The binder covers a patch of strands and neighbouring loops on a bacterial PilZ domain-containing protein, a surface with a hydrophobic centre and charged edges. The design is a 93-residue minibinder that lays its second and third helices across this patch.

Target sequence: MSIVPRISHGILSLTIETKEDLYKSFMPFVVNSGLFIPTSRPYRLGDEVFVLVTLMDEPDKIPVTGKVIWITPKAAQGGRVPGIGIQLSGEDTALVRKIENILAGALNSNRRTYTL

Starting design: PSPKEIRAYLKKKALRIIEEAMKRLKAKVKEAEEEGDKERAEFLKEQLQLFKDLHKMARDPMSIPAGRTLVKHLKISFIHLFGDTEEVRKFLN

Modelled complex:
């Protein structure tokens, strides 16, 4: 009997096509910042994850690492997208600065995000 | 060792892990397809493509620098995908 791979494991992929999606995914209130990743795969708080991020007009994917600090379950009420929020590892400072530059001005808004 | 030598070592280690993962994923995709396990085959194909993307990035001198954190997470992903066995631990060591 072969060991069946668990669907929740492996590398995650996050594709962000618009500034609005980036704004909704970005968690600036988290230490080292965070990212929300829509997924139906099961995760637990504290899981370490590896993510390849496709950021809008960037030609190459960006490898990102972090730890699960937030879970929106599949059955969540209020039309929330199921997924996980991750705290970035603190080694992704260039990415965070790029995100903050893209979102300049929008970070002062009170518009809803995936986690607020 | 110099910072340049450390970066070269870490890049080489990352490439070794990535290339072996691609090899094993190709075999597991074939196995899943032969078994008719469509969901597992699709997951494994997705993983294979992500490792192919990593392979391209790790070989590109303009890529994001490989570091200890990247190697650590490649090892974690490898164990998750292929099991925490003595053979896998020896390979990753």
């Amino acid at each position: 009997m072969s060991i069946v791979p668990r669907i929740s494991h492996g590398i995650l992929s996050l594709t962000i096509e618009t500034k609005e999606d980036l704004y909704k995914s970005f968690m600036p209130f988290v230490v080292n910042s965070g990212l929300f990743i829509p997924t139906s795969r099961p995760y637990r708080l504290g899981d370490e994850v590896f993510v390849l991020v496709t950021l809008m007009d960037e030609p190459d994917k960006i490898p990102v690492t972090g730890k699960v600090i937030w879970i929106t379950p599949k059955a969540a009420q209020g039309g929330r997208v199921p997924g996980i929020g991750i705290q970035l590892s603190g080694e992704d400072t260039a990415l965070v600065r790029k995100i903050e530059n893209i979102l300049a001005g929008a970070l002062n808004s009170n518009r809803r995000t995936y986690t607020l | 060792p110099s910072p340049k030598e450390i970066r070269a070592y870490l890049k080489k280690k990352a490439l070794r892990i990535i290339e072996e993962a691609m090899k094993r994923l190709k075999a597991k995709v074939k196995e899943a397809e032969e078994e008719g396990d469509k969901e597992r085959a699709e997951f494994l194909k997705e993983q294979l493509q992500l490792f192919k993307d990593l392979h391209k990035m790790a070989r590109d001198p303009m890529s994001i620098p490989a570091g200890r954190t990247l190697v650590k997470h490649l090892k974690i992903s490898f164990i998750h995908l292929f099991g925490d066995t003595e053979e896998v631990r020896k390979f990753l060591n």

At the start, binder helix 2 rests on target Ile11, Phe50, Leu52 and Pro63, while helix 3 runs past target Thr65, Glu48, Phe50 and His9. All structures and outcomes here come from computation, and none from an assay. Each mutant is made from the running best and compared with it.

## Mutant 1: Leu81Phe

Leu81Phe lowers predicted affinity. In helix 3, leucine rests against target Gly10, whereas the larger, stiffer phenylalanine finds no lasting partner. Binder Leu50 also loses touch with target Ser13.

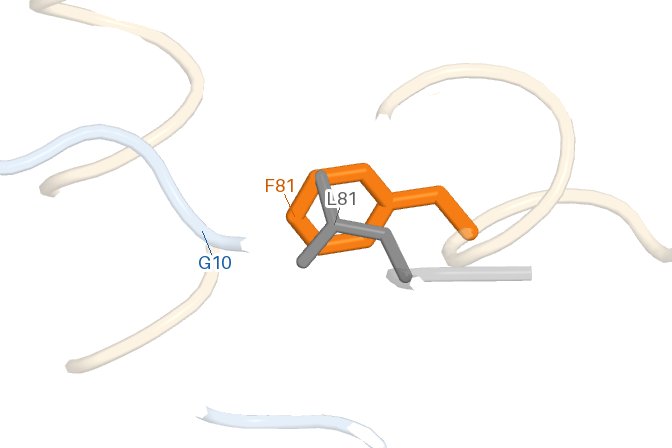
Leu81Phe beside target Gly10, with the old side chain in gray, the new one in orange and the target in blue. These views use one predicted model apiece and draw its polar contacts as dashes; the description keeps to bonds found in a majority of the models.

## Mutant 2: Glu46Arg and Asp53Met

Glu46Arg and Asp53Met, both in helix 2, are together expected to hurt. Methionine cannot keep the salt bridge from binder Asp53 to target Lys61, and Arg46 would put positive charge near target Arg41. Either could be responsible, but the mutant cannot be reliably placed on the target.

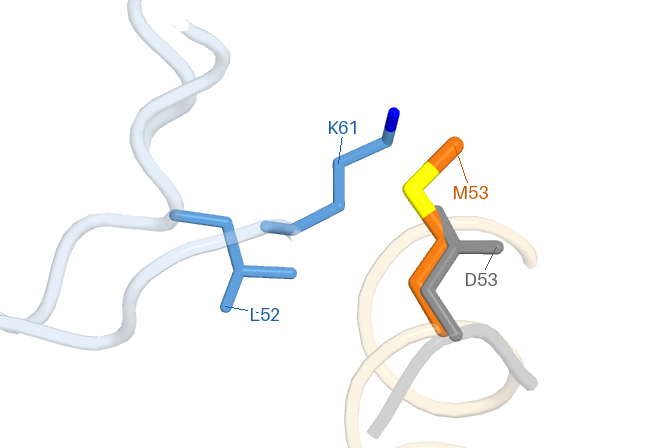
Asp53Met with target Leu52 and Lys61.

## Mutant 3: His73Tyr and Leu81Arg

With His73Tyr and Leu81Arg in helix 3, predicted affinity falls sharply. Binder His73 lies against target Glu48, Phe50 and Thr65, and Leu81 against target Gly10. Both replacements are larger and may crowd the interface, though no dependable arrangement emerges to confirm this.

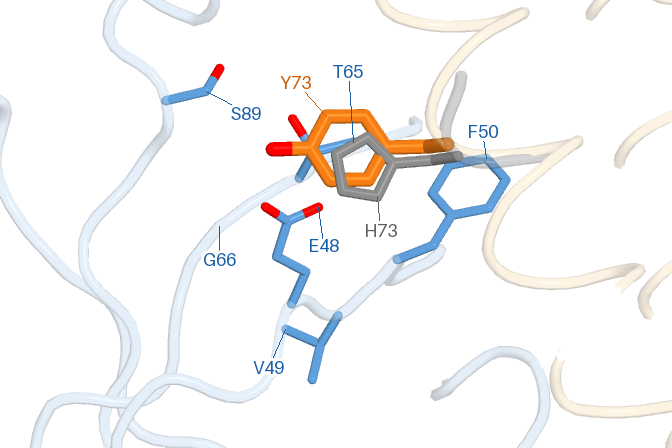
His73Tyr laid onto the earlier pose, near target Glu48, Phe50 and Thr65.

## Mutant 4: Arg40Val

Arg40Val is predicted to be harmless but brings no gain and is not kept. The helix 2 arginine only grazes target Pro5, and valine likewise brushes target Val4, suggesting that this position is too peripheral to matter much.

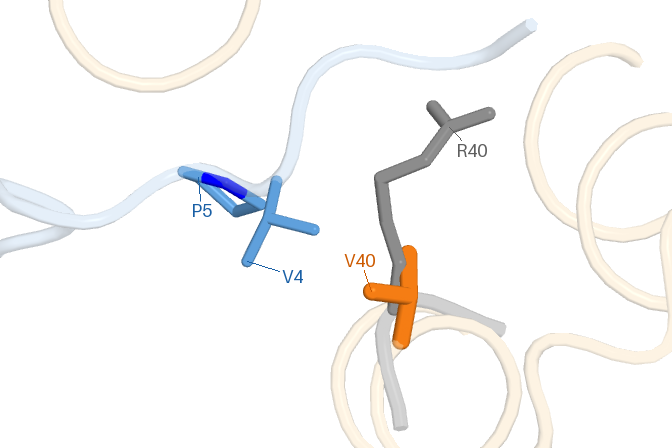
Arg40Val beside target Val4 and Pro5.

## Mutant 5: Leu50Phe and Met57Leu

The pair Leu50Phe and Met57Leu is predicted to destabilize the complex greatly. On helix 2, Leu50 nestles among target Ile11, Ser13 and Leu52, while Met57 reaches target Lys61 and Pro63. A phenyl ring may be too bulky for the first site, but the mutant's placement is uncertain and the two effects cannot be separated.

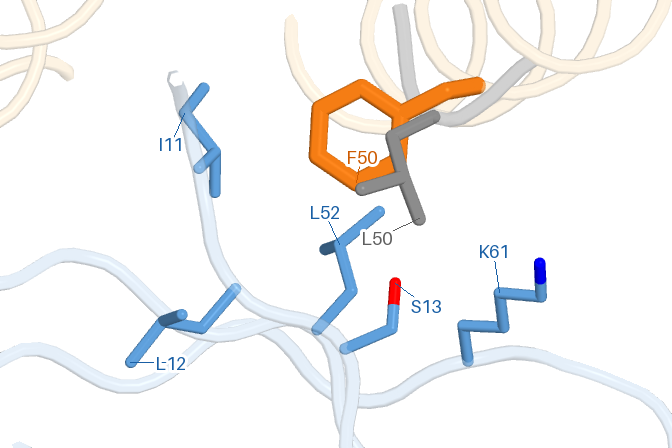
Leu50Phe among target Ile11, Ser13 and Leu52.

## Mutant 6: Leu50His and Met57Gly

Leu50His with Met57Gly leaves predicted affinity about level, and neither is carried forward. Histidine keeps the contacts with target Ile11 and Leu52 but not Ser13, and glycine gives up those with target Lys61 and Pro63. The contacts do not explain why these losses cost so little.

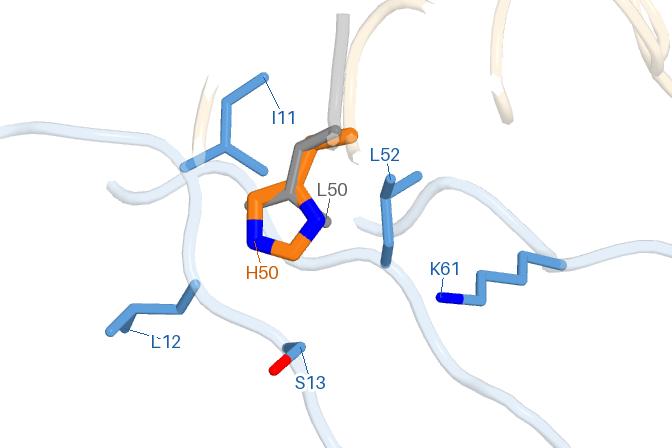
Leu50His with target Ile11, Ser13 and Leu52.

## Mutant 7: Ser77Tyr

Ser77Tyr ranks far lower than the running best. The small helix 3 serine sits just within reach of target Gly10, Ile11 and Phe50. Tyrosine probably cannot fit that narrow space, which would explain why no convincing complex is modelled.

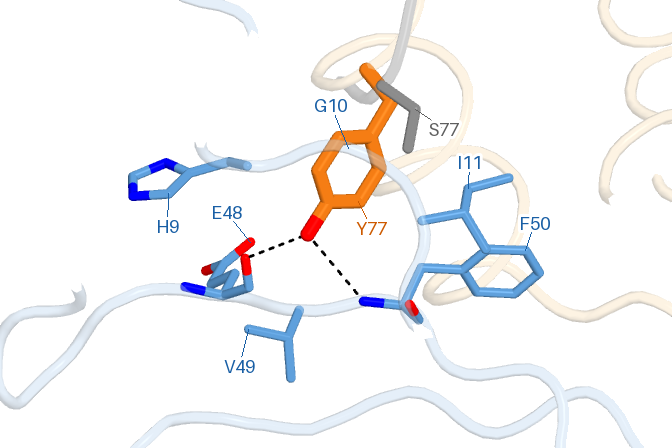
Ser77Tyr near target Gly10, Ile11 and Phe50.

## Mutant 8: Asp60Lys and Ser77Ala

With Asp60Lys and Ser77Ala, predicted affinity rises, and this mutant becomes the running best. The binder's loop residue Asp60 sits near the target's own Asp60, so lysine turns a pairing of like charges into a salt bridge. Binder Ala77 adds a small nonpolar contact with target Ile11. Either substitution could supply the gain.

Elsewhere, binder Met57 trades target Lys61 for Leu52, binder Ile64 leaves target Pro63, and binder Thr69 loses its hydrogen bond to target Glu91.

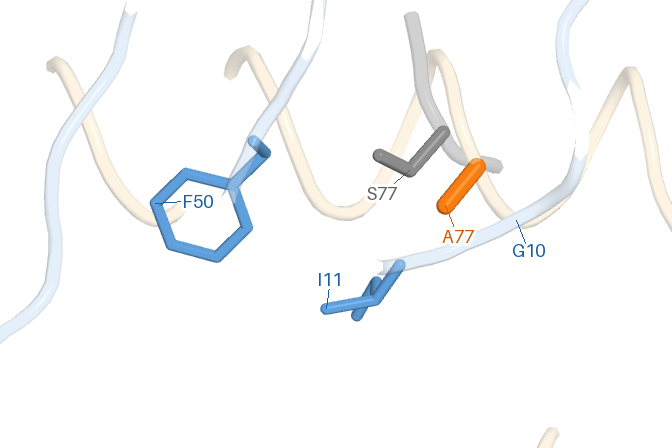
Ser77Ala with target Gly10, Ile11 and Phe50.

## Mutant 9: Leu50Gln and His73Gln

Leu50Gln and His73Gln are jointly predicted to be very harmful. Both glutamines keep their predecessors' partners, Gln73 hydrogen bonds to target Glu48, and binder His80 gains contact with target His9, so the contacts alone do not explain the drop. Burying polar amides against target Ile11, Leu52 and Phe50 may be costly.

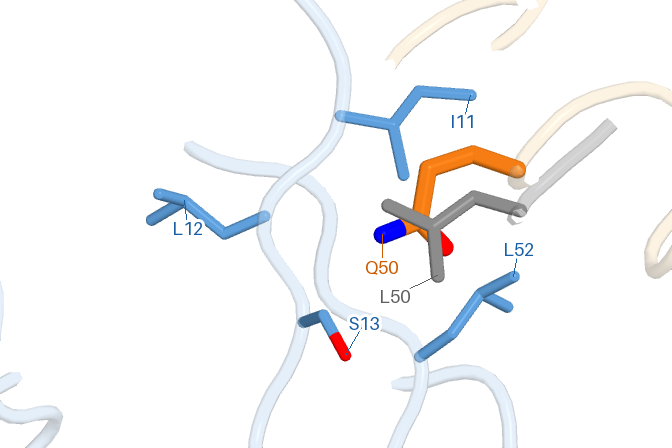
Leu50Gln among target Ile11, Ser13 and Leu52.

## Mutant 10: Leu50Ile and Phe51Leu

Leu50Ile plus Phe51Leu sends predicted affinity steeply down. Binder Ile50 no longer reaches target Leu52, and Leu51 only skims target Ile11, which the phenylalanine had covered. Binder Met57 and Leu81 also lose target Leu52 and Gly10, respectively. Both substitutions preserve hydrophobicity, so shape and reach appear to matter too.

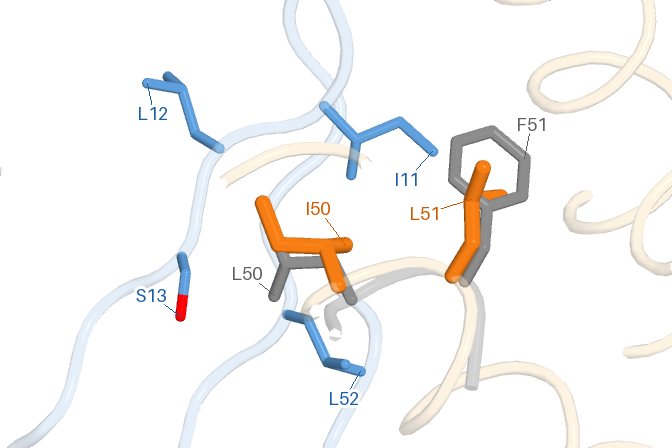
Leu50Ile and Phe51Leu with target Ile11, Ser13 and Leu52.

## Mutant 11: Met57Ile and His80Asp

Met57Ile and His80Asp together are expected to help, and both join the running best. In helix 3, His80 has only glancing contact with target Arg6 and Ser8. Aspartate settles against Ser8, makes a backbone hydrogen bond with it, and hydrogen bonds to the backbone of target His9 and Gly10.

Binder Ile57 touches target Lys61 in place of Leu52 and Pro63. A carboxylate suits a loop's exposed backbone NH groups, making Asp80 a plausible contributor, though it is not tested alone.

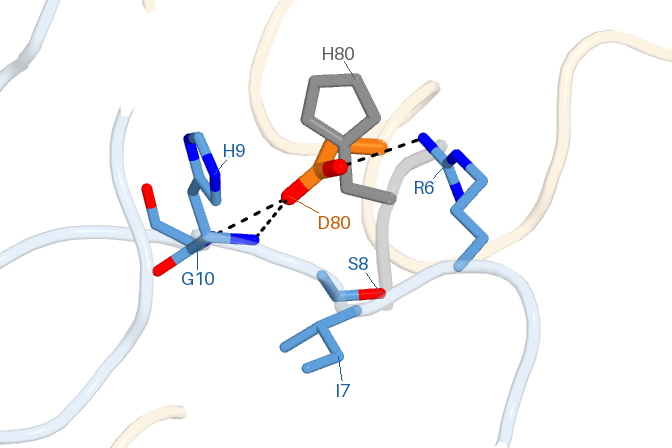
His80Asp beside the target stretch from Arg6 to Gly10.

## Mutant 12: Lys60Leu and Asp80Leu

Combining Lys60Leu and Asp80Leu is predicted to destabilize the complex severely. Binder Leu60 forfeits the salt bridge to target Asp60, and Leu80 replaces the loop hydrogen bonds with simple contact at target His9. The binder shifts, bringing its Ile57 onto target Pro63. Nonpolar side chains apparently cannot stand in for this pair of polar anchors.

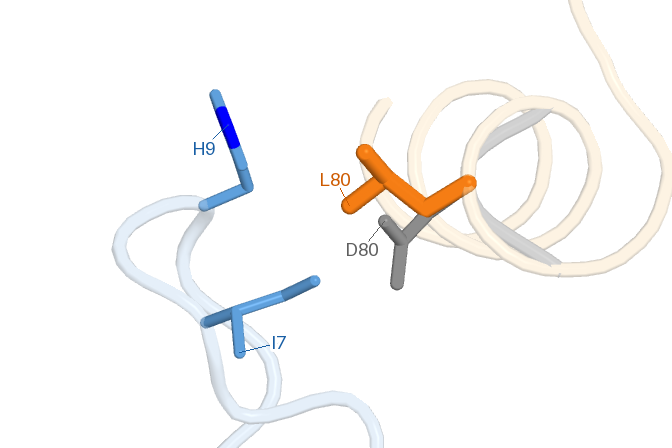
Asp80Leu near target Ile7 and His9, with the old binder laid onto the new pose.

## Mutant 13: Phe43Ile and His73Phe

The mutant with Phe43Ile and His73Phe ranks much lower. In helix 2, isoleucine loses the ring's contacts with target Ser8, His9 and Arg41. Binder Phe73 keeps target Glu48 but moves from Phe50 and Thr65 to Gly10 and Ile11.

The whole binder repositions, gaining contacts at target Phe50 and Pro63, while its Gln47 loses target Gly10 and the hydrogen bond to the Ile11 backbone. Either substitution might drive the shift.

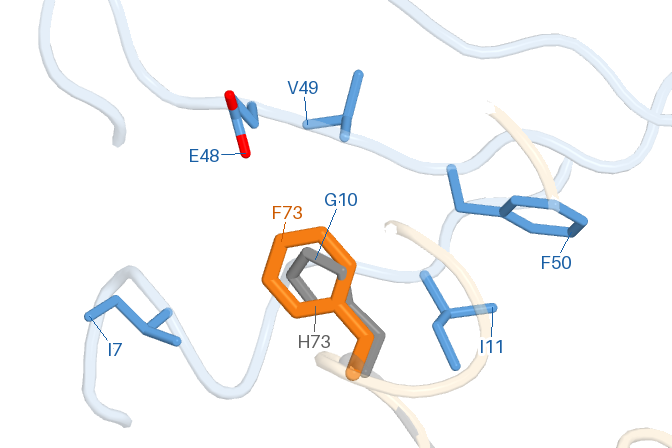
His73Phe with target Gly10, Ile11, Glu48 and Phe50, the old binder laid onto the new pose.

## Mutant 14: Lys72His and Asp80His

Lys72His and Asp80His, both in helix 3, reduce predicted affinity. The salt bridge from binder Lys72 to target Glu48 becomes a hydrogen bond, and His80 leans on target His9 without aspartate's bonds to the loop. Binder Ile57 also loses target Lys61. Weaker polar pairing at one or both sites is the likely cause.

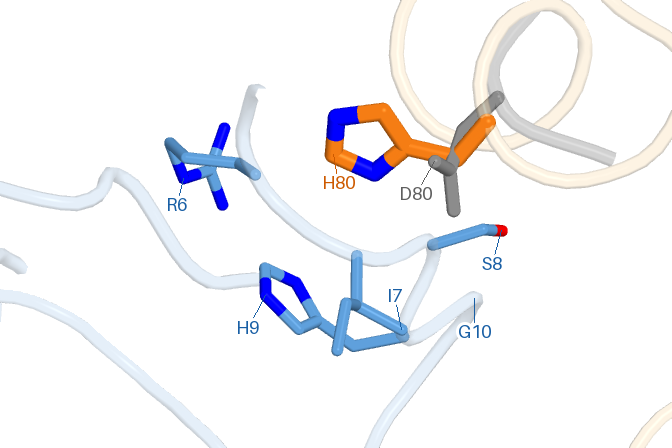
Asp80His beside target Ser8, His9 and Gly10.

## Mutant 15: His73Gly

His73Gly is predicted to stabilize the complex greatly and is carried forward. Histidine presses on target Glu48, Phe50 and Thr65, whereas glycine hardly meets the latter two. Binder Leu54 and Ile57 now reach target Pro63, and binder Pro65 meets target Asp92, although binder Leu70 and Ala77 leave target Phe50 and Ile11.

Despite its contacts, the histidine may act as a wedge, and removing it may let the helices seat better.

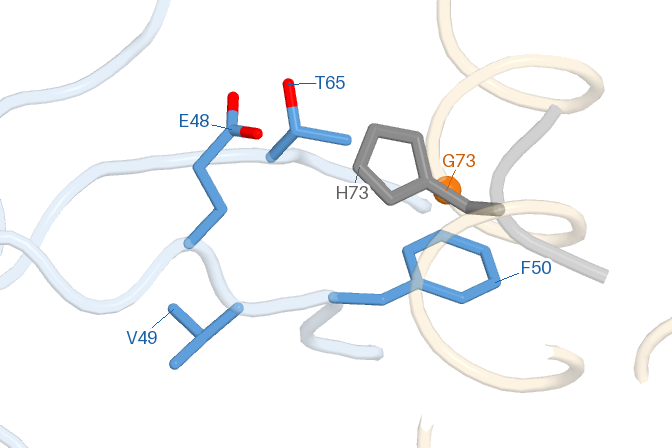
His73Gly over target Glu48, Phe50 and Thr65.

## Mutant 16: Leu50Arg and Gly83Glu

Leu50Arg with Gly83Glu ranks about the same, so the running best stands. Arginine retains the contacts with target Ile11, Ser13 and Leu52 and adds a hydrogen bond to the Ile11 backbone. Its aliphatic stem probably mimics leucine. Binder loop position 83 has no consistent target partner before or after.

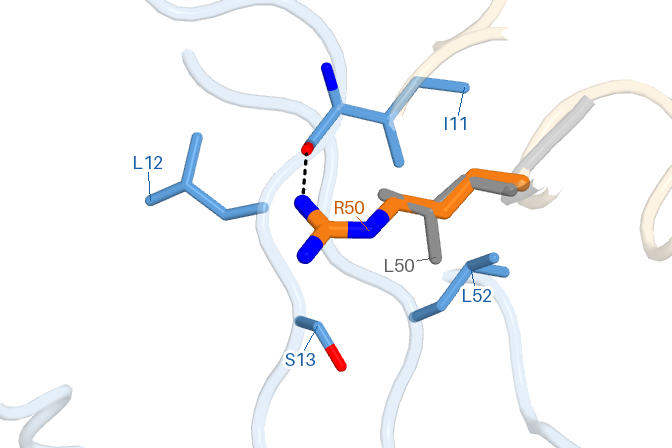
Leu50Arg among target Ile11, Ser13 and Leu52.

## Mutant 17: Leu50Trp and Gly73Ile

Leu50Trp and Gly73Ile are expected to hurt badly in combination. Tryptophan may overfill leucine's site by target Ile11 and Leu52, and isoleucine restores bulk over target Phe50 and Thr65. Without a trustworthy modelled complex, both explanations remain tentative.

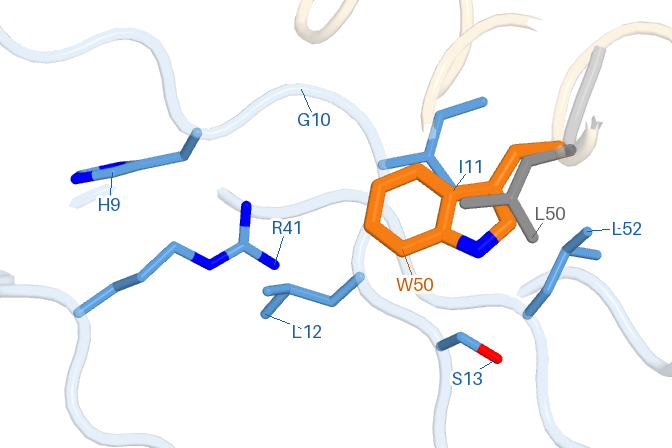
Leu50Trp laid onto the earlier pose, near target Ile11, Ser13 and Leu52.

## What the predictions favor

The best design overall is mutant 15, which carries Met57Ile, Asp60Lys, His73Gly, Ser77Ala and His80Asp. It ranks far higher than the start, and its interface is modelled with confidence.

Final design: PSPKEIRAYLKKKALRIIEEAMKRLKAKVKEAEEEGDKERAEFLKEQLQLFKDLHKIARKPMSIPAGRTLVKGLKIAFIDLFGDTEEVRKFLN

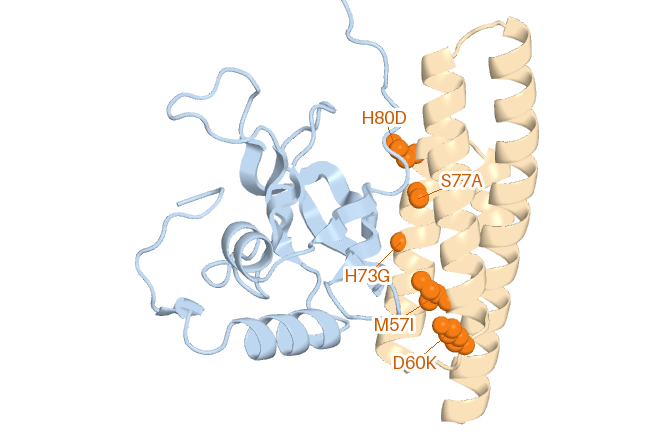
The final complex, with the target pale blue, the binder pale orange and side chains that differ from the start as orange spheres.

The predictions favor a hydrophobic face on helix 2, with binder Leu50, Phe51, Leu54 and Ile57 covering target Ile11, Phe50, Leu52 and Pro63. Beside them, binder Phe43 rests on target His9 and Arg41, and binder Gln47 hydrogen bonds to the target's Ile11 backbone. Leucine suits binder position 50, though histidine and arginine appear tolerated in the pairs tried. On helix 3, small residues are favored where the target comes close: glycine at 73, the clearest single gain, and alanine at 77.

Around this centre, the favored design matches charges, pairing binder Asp53, Lys60, Arg68 and Lys72 with target Lys61, Asp60, Glu91 and Glu48, respectively, while binder Asp80 engages the target loop at Ser8. The predictions argue against aromatic bulk at binder positions 77 and 81. On the less direct evidence of paired substitutions, they also discourage large side chains at 73, phenylalanine or tryptophan at 50, trimming the rings at 43 and 51, and removing the charged anchors.